Our target is a DUF4183 domain-containing protein from Flavobacteriaceae, possibly just one domain of it: MDYADGDKDDTNELSDLSLDGSNVLTLSNPATGGNSVDLSGLLGTDSQDLSLSGDELSLTGDPTATPIDLSGYLDNTDNQDASEVDSDTPVDVDGDGNTEATVEDVIQDIAPIISKAARIFYPPSIAIDASSNGTGRTLNLYSQYVAQYGSPAVASAGAPAAIPTYGPTELYYYITYADPTVFDNMVIDANGVLTYDIIGQPADYNALINVVFVVK

Our starting binder is a nanobody: DVQLVESGGGLVQPGGSLRLSCAASGRTISDDVMGWFRQAPGKAREFVVAILYDRVLNDAVSLEGRFTISRDNAKNTVYLQINSLRPEDTAVYYCASFSVDSPGFVDYEEDYEYWGQGTLVTVSS

This is the structural model for those sequences.
């Protein structure tokens, strides 16, 4: 006859050791059986003491005593590192087919992804007039970004009048693509000023450039 | 009022050198494109060279690198060093500028916002 009456204790409490003034070592939450050991019999005329060095409990003054290795009983819960804490539901954060086992593994995988996502953005649309050949044309990518963010065409109710912006030296500026049959000698300075030549005309006199900003 | 004032023109022998200056007032030019143009008698004004910050943006290929632009932001001044002068270099030389905030080609005179009155360089035959 199988009794499914679970005398289940869903709480697993940790036991602590304490030593009282009468030399009685007590477990605070013992399993079945005794919860204390009387150590008074170890007090002798040869001045033996218990000593804990590293994870070994030893008896001083007795060279024949074998130290007791307590390494299996130590609880480091107040000194845990993120690498020691398991992920409750491991996930494959970086898509490599392996789940991340620890909190540190998750942090190491997430941090670069979030950093890139938070720092990389497309600036506002910029029209490039390629209807004429010429050299050394300037275009202040930063100033156009600030102008559009400072005067949005539409905003939801209660939104501030302007979108926050970064300063000109708080950003890296990139052209990720420009048609080489149209553009030449492209340079961007540290303030977001692009200089370029127009060396050919696209069919519709507009040329695509792909611009990306990265927060430093 | 913004003013660009050229100086340093004069009469020189062929193969000689001159240094032109363009002093700006009423505006700090450290963030401007600074350009030099010239106009020979009876000719259209033509582009010579331009600079933004410490970078030469363009120079006229026909001048064969004989013209060097530089700037001194502490003096709010831009210079044109003209070397190996030829009689065909005889012209009125103009300094001009436009803001980096305005899109413009450095070799299009219509894209420049401010102009000096010019300084005459004469290369004797």
């Amino acid at each position: 006859m199988d009794y499914a009456d679970g005398d289940k204790d869903d709480t697993n409490e940790l036991s602590d050791l304490s030593l009282d003034g009468s030399n009685v070592l007590t477990l605070s939450n013992p399993a079945t059986g005794g919860n204390s050991v009387d150590l008074s019999g170890l007090l002798g005329t040869d001045s033996q003491d218990l000593s804990l060095s590293g994870d070994e409990l030893s008896l001083t003054g007795d060279p024949t005593a074998t130290p007791i290795d307590l390494s299996g009983y130590l609880d480091n819960t107040d000194n845990q590192d993120a690498s020691e804490v398991d992920s409750d539901t491991p996930v494959d954060v970086d898509g490599d087919g392996n789940t991340e086992a620890t909190v540190e593994d998750v942090i190491q995988d997430i941090a670069p992804i979030i950093s890139k996502a938070a720092r990389i953005f497309y600036p506002p649309s910029i029209a490039i007039d390629a209807s004429s050949n010429g050299t050394g044309r300037t275009l202040n990518l930063y100033s156009q970004y600030v102008a559009q963010y400072g005067s949005p065409a539409v905003a939801s109710a209660g939104a501030p009048a302007a979108i926050p912006t970064y300063g000109p030296t708080e950003l890296y500026y990139y052209i990720t693509y420009a048609d080489p049959t149209v553009f030449d000698n492209m340079v961007i300075d540290a303030n977001g000023v692009l200089t370029y030549d127009i060396i050919g005309q696209p069919a519709d006199y507009n040329a695509l450039i792909n611009v990306v900003f990265v927060v430093k | 009022d913004v003013q660009l004032v050229e100086s340093g023109g004069g009469l020189v022998q062929p193969g000689g050198s001159l240094r032109l200056s363009c002093a700006a007032s009423g505006r700090t030019i450290s963030d401007d494109v600074m350009g030099w143009f010239r106009q020979a008698p009876g000719k259209a004004r033509e582009f010579v060279v331009a600079i933004l910050y410490d970078r030469v943006l363009n120079d006229a290929v026909s001048l064969e690198g004989r013209f060097t632009i530089s700037r001194d932001n502490a003096k709010n001044t831009v210079y044109l060093q003209i070397n190996s002068l030829r009689p065909e270099d005889t012209a009125v030389y103009y300094c001009a500028s436009f803001s980096v905030d305005s899109p413009g080609f450095v070799d299009y005179e219509e894209d420049y916002e401010y102009w000096g009155q010019g300084t005459l360089v004469t290369v004797s035959s």

The site we will follow takes in the target's strand G134 to N140, the loop residues S132 and N133, helical S143 and Q144, and further strand residues between V187 and I198. Numbering is sequential along each chain, with no antibody scheme, so any residue beyond 125 is the target's. Nothing here comes from the bench: every structure and every outcome is a computer prediction.

## Round 1: G104->T and F105->Y

We begin in the binder's CDR3 with G104->T and F105->Y. The starting design, our running best, has no reliable placement on the target, so neither old residue has known contacts. The prediction comes back worse. The variant's placement is uncertain too, leaving no structural explanation.

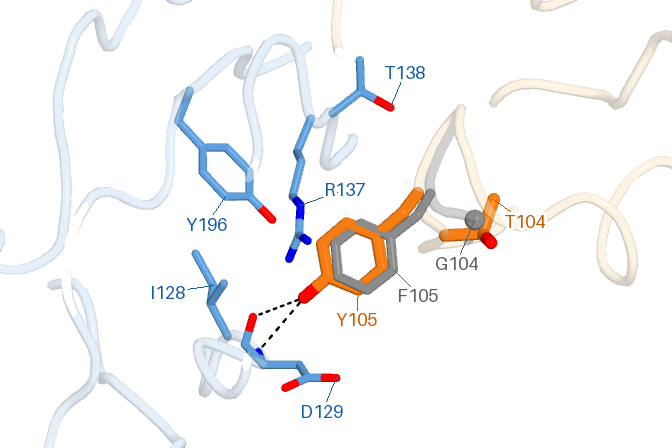
G104->T and F105->Y near target R137, T138 and Y196, with the old binder laid onto the new pose, old side chains gray, new ones orange and target residues blue. In every panel, a dashed line is a polar contact in that particular model; only those that persist from model to model count as bonds in the text.

## Round 2: F98->L and G104->L

Next come F98->L and G104->L, again CDR3 residues without known contacts. The pair is predicted to reduce affinity. The binder still does not settle, and we cannot blame either mutation alone.

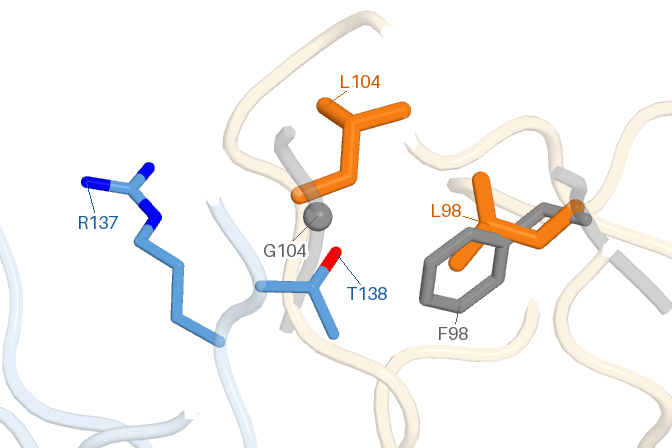
F98->L and G104->L, with target R137 and T138.

## Round 3: P103->E

P103->E replaces a CDR3 proline whose contacts are likewise unknown. If tested, it is expected to come out far ahead, and it becomes the running best. Now we have a credible complex, in which E103 rests against target L139 and hydrogen-bonds to Q144. Glutamate offers a polar tip that proline lacks, and may also free the backbone to fit the target's strand.

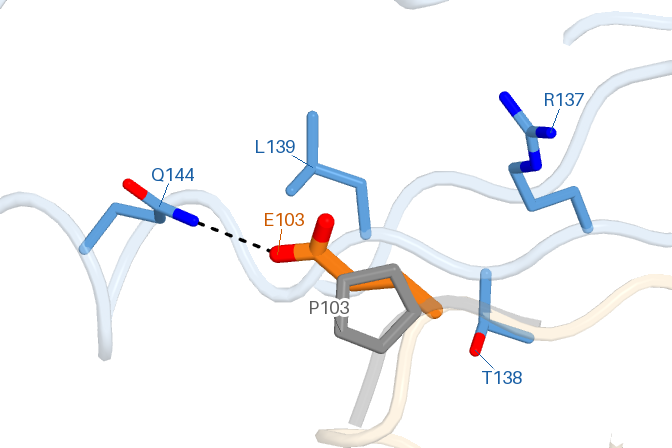
P103->E, with target R137, T138, L139 and Q144.

## Round 4: R55->L and Y108->G

Here we pair R55->L in CDR2 with Y108->G in CDR3. R55 lies against target V187 and hydrogen-bonds to T195, while Y108 touches S132 and bonds to the backbone of N133. Against the running best, the prediction is far worse. The binder loses its defined placement. Both side chains give up hydrogen bonding, and either loss could be responsible.

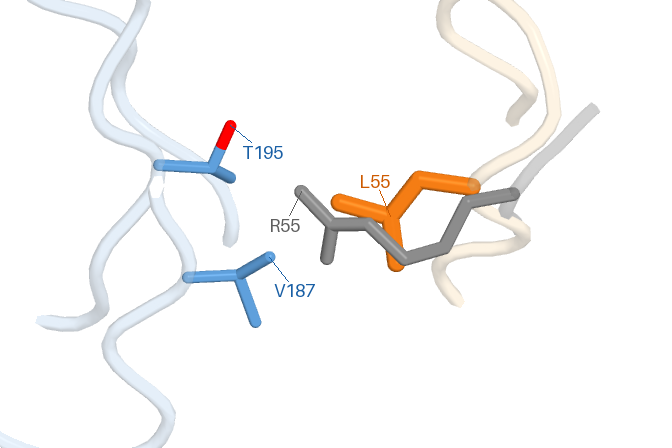
R55->L, with target V187 and T195.

## Round 5: V100->L and V106->N

V100->L and V106->N change two CDR3 valines. V100 sits against target T138 and V193, with a backbone hydrogen bond to T138. V106 touches G136 and pairs backbone to backbone with T135. Predicted affinity falls sharply, and no dependable complex remains. Valine favors extended backbones, so perhaps the strand pairing suffers, though we cannot separate the mutations.

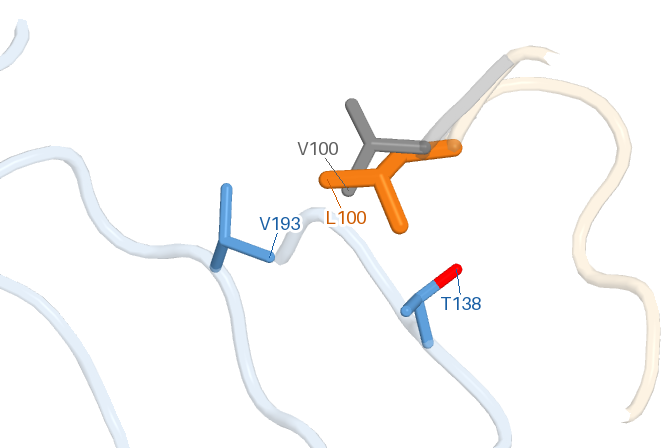
V100->L laid onto the earlier design's pose, with target T138 and V193.

## Round 6: Y53->G and D101->E

Now take Y53->G in CDR2 with D101->E in CDR3. Y53 only grazes target D189 and V193, and D101 hydrogen-bonds to N140. This variant is expected to come out ahead, and both mutations carry forward. G53 makes no lasting contact. E101 keeps the N140 bond, leans on that residue and adds a bond to S143, while E103 gains contact with T138. Glutamate's extra reach plausibly helps, but removing the tyrosine may contribute too.

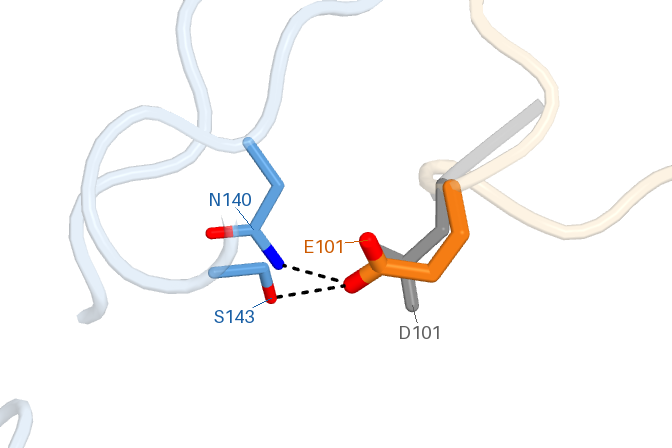
D101->E, with target N140 and S143.

## Round 7: V106->G

V106->G removes the side chain from the residue that touches target G136 and pairs with T135. The computed result is far worse than the running best. G106 bonds to the backbones of both, and binder L52 gains contact with T138. But R55 trades V187 and T195 for a salt bridge to D197, and L57 leaves T195. Valine probably supplies packing and stiffness that extra backbone bonding cannot replace.

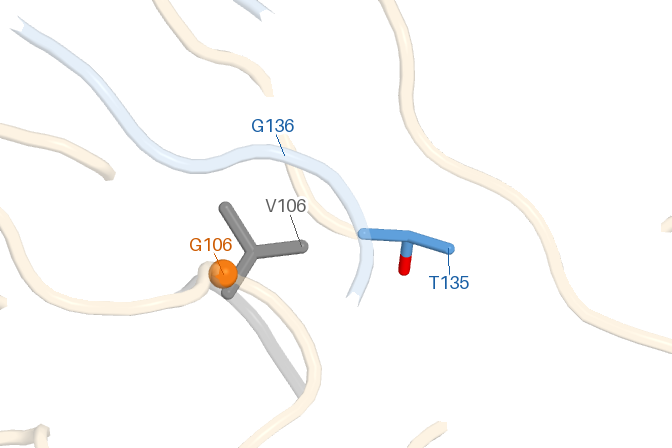
V106->G, with target T135 and G136.

## Round 8: E101->I

E101->I puts a hydrophobic side chain where glutamate bonds to target N140 and S143. The mutation is predicted to weaken binding greatly. I101 finds no stable partner. Aspartate and glutamate can both accept hydrogen bonds here, and isoleucine's inability to do so likely explains the drop.

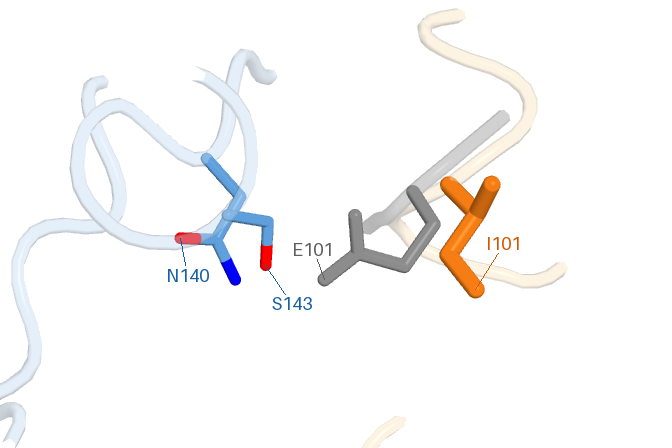
E101->I, with target N140 and S143.

## Round 9: D107->P

With D107->P we change a CDR3 residue that nestles against target T135, hydrogen-bonding to its side chain and backbone. We expect it to land far behind the running best. The binder's position becomes uncertain. Proline cannot donate a hydrogen bond, and its ring may distort the neighboring strand pairing.

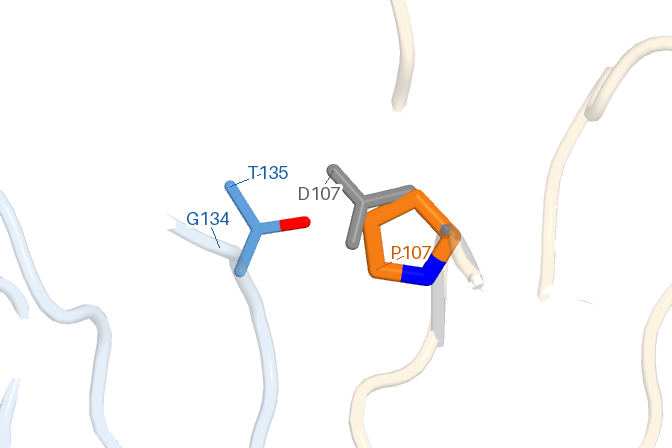
D107->P laid onto the earlier design's pose, with target G134 and T135.

## Round 10: F105->H

F105->H alters a ring that spreads across target G134, T135, R137 and I198. The prediction reads far worse. H105 touches only R137, to which it hydrogen-bonds. Nearby bonds rearrange, with binder V100 switching from T138 to N140 and E101 losing N140. The smaller, more polar ring apparently cannot cover this patch.

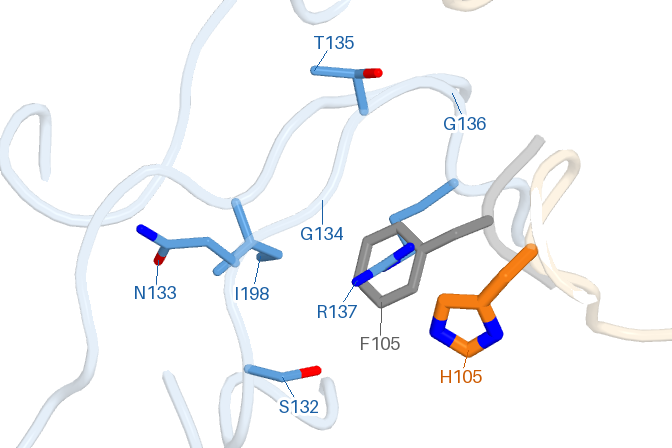
F105->H, with target G134, T135, R137 and I198 among the residues drawn.

## Round 11: V100->M

V100->M lengthens the side chain lying against target T138 and V193. Modelled affinity goes down. M100 retains the backbone bond to T138 but loses both side-chain contacts, and binder E101 and E103 lose contacts too. The space seems suited to a compact residue, which would also fit the earlier leucine result.

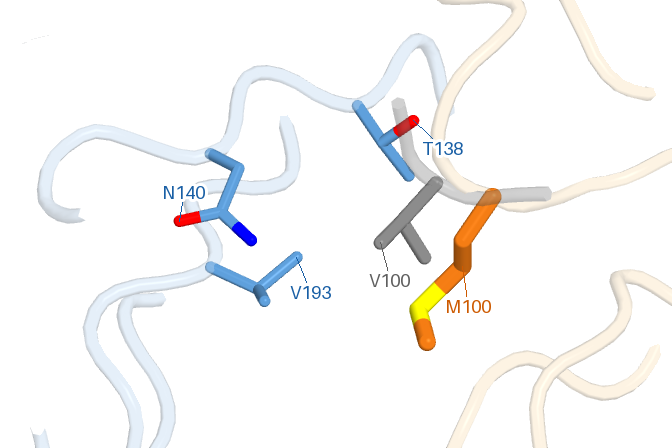
V100->M, with target T138, N140 and V193.

## Round 12: D107->N

D107->N swaps acid for amide at the residue bonded to both parts of target T135. It is expected to finish ahead, and becomes the running best. N107 stays against T135, keeping only the bond to its backbone, and binder N58 loses its T135 bond. Meanwhile R55 gains a salt bridge to D189 and bonds to the backbones of V187 and V193. Removing the charge may let the binder seat better, though local contacts alone do not explain the gain.

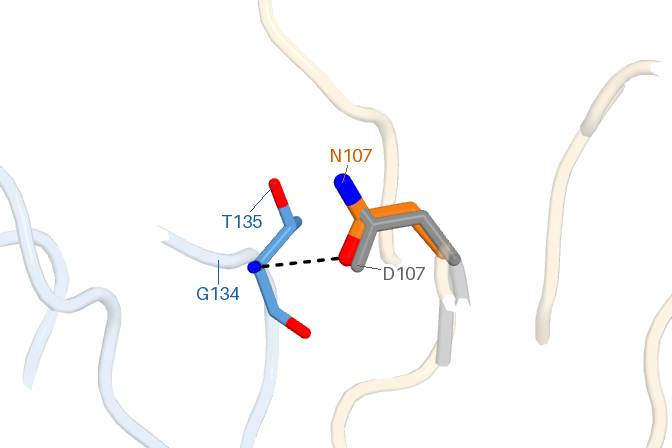
D107->N, with target G134 and T135.

## Round 13: L52->F

L52->F enlarges a CDR2 residue that merely brushes target T138, V193 and T195. The computed comparison is worse. F52 presses on V193, and binder R55 and L57 gain contacts, but V100 and E103 lose their packing against T138, as does E101 against N140. The ring probably crowds CDR3 out of position.

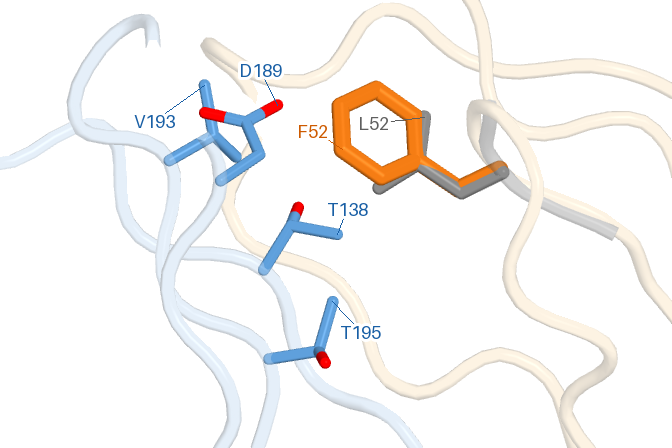
L52->F, with target T138, D189, V193 and T195.

## Round 14: G104->T

G104->T returns, this time alone, at a glycine now paired backbone to backbone with target T138. Predicted affinity drops steeply, and the binder has no convincing placement. This position may need glycine's small size or unusual backbone angles, consistent with the earlier threonine and leucine variants.

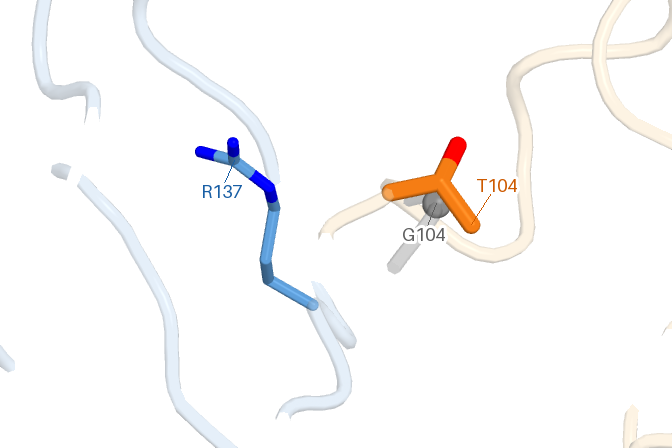
G104->T, with target R137.

## What this target wants

The best design overall carries Y53->G, D101->E, P103->E and D107->N, and is predicted to bind far better than the start, with a confidently modelled interface: DVQLVESGGGLVQPGGSLRLSCAASGRTISDDVMGWFRQAPGKAREFVVAILGDRVLNDAVSLEGRFTISRDNAKNTVYLQINSLRPEDTAVYYCASFSVESEGFVNYEEDYEYWGQGTLVTVSS

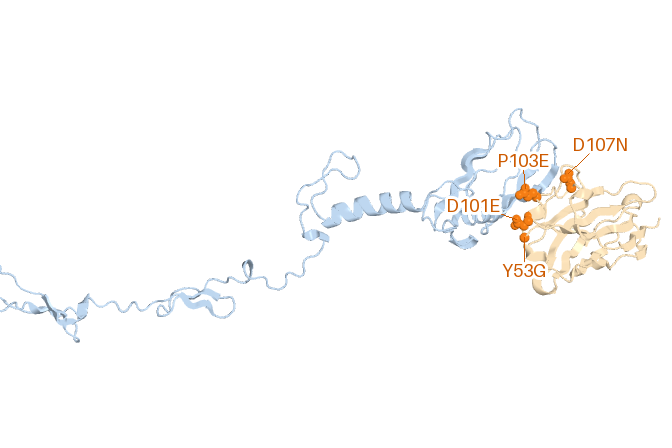
The final complex, with the target pale blue, the binder pale orange and the side chains that differ from the start as orange spheres.

The predictions favor a CDR3 laid along the target's T135 to T138 strand, held by backbone hydrogen bonds. On the binder, they favor compact valines at 100 and 106, glycine at 104, and phenylalanine at 105 reaching toward target I198. Glutamates at 101 and 103 suit the target's polar N140, S143 and Q144, and neutral asparagine at 107 suits T135. Binder R55, engaging the surface around D189, and Y108, bonding to N133, look worth keeping, although they were only changed together.

The predictions disfavor extra bulk at binder positions 52, 100 and 104, a hydrophobic residue at 101, histidine at 105, glycine at 106 and proline at 107. A new contact tends not to pay when it unsettles the ones around it.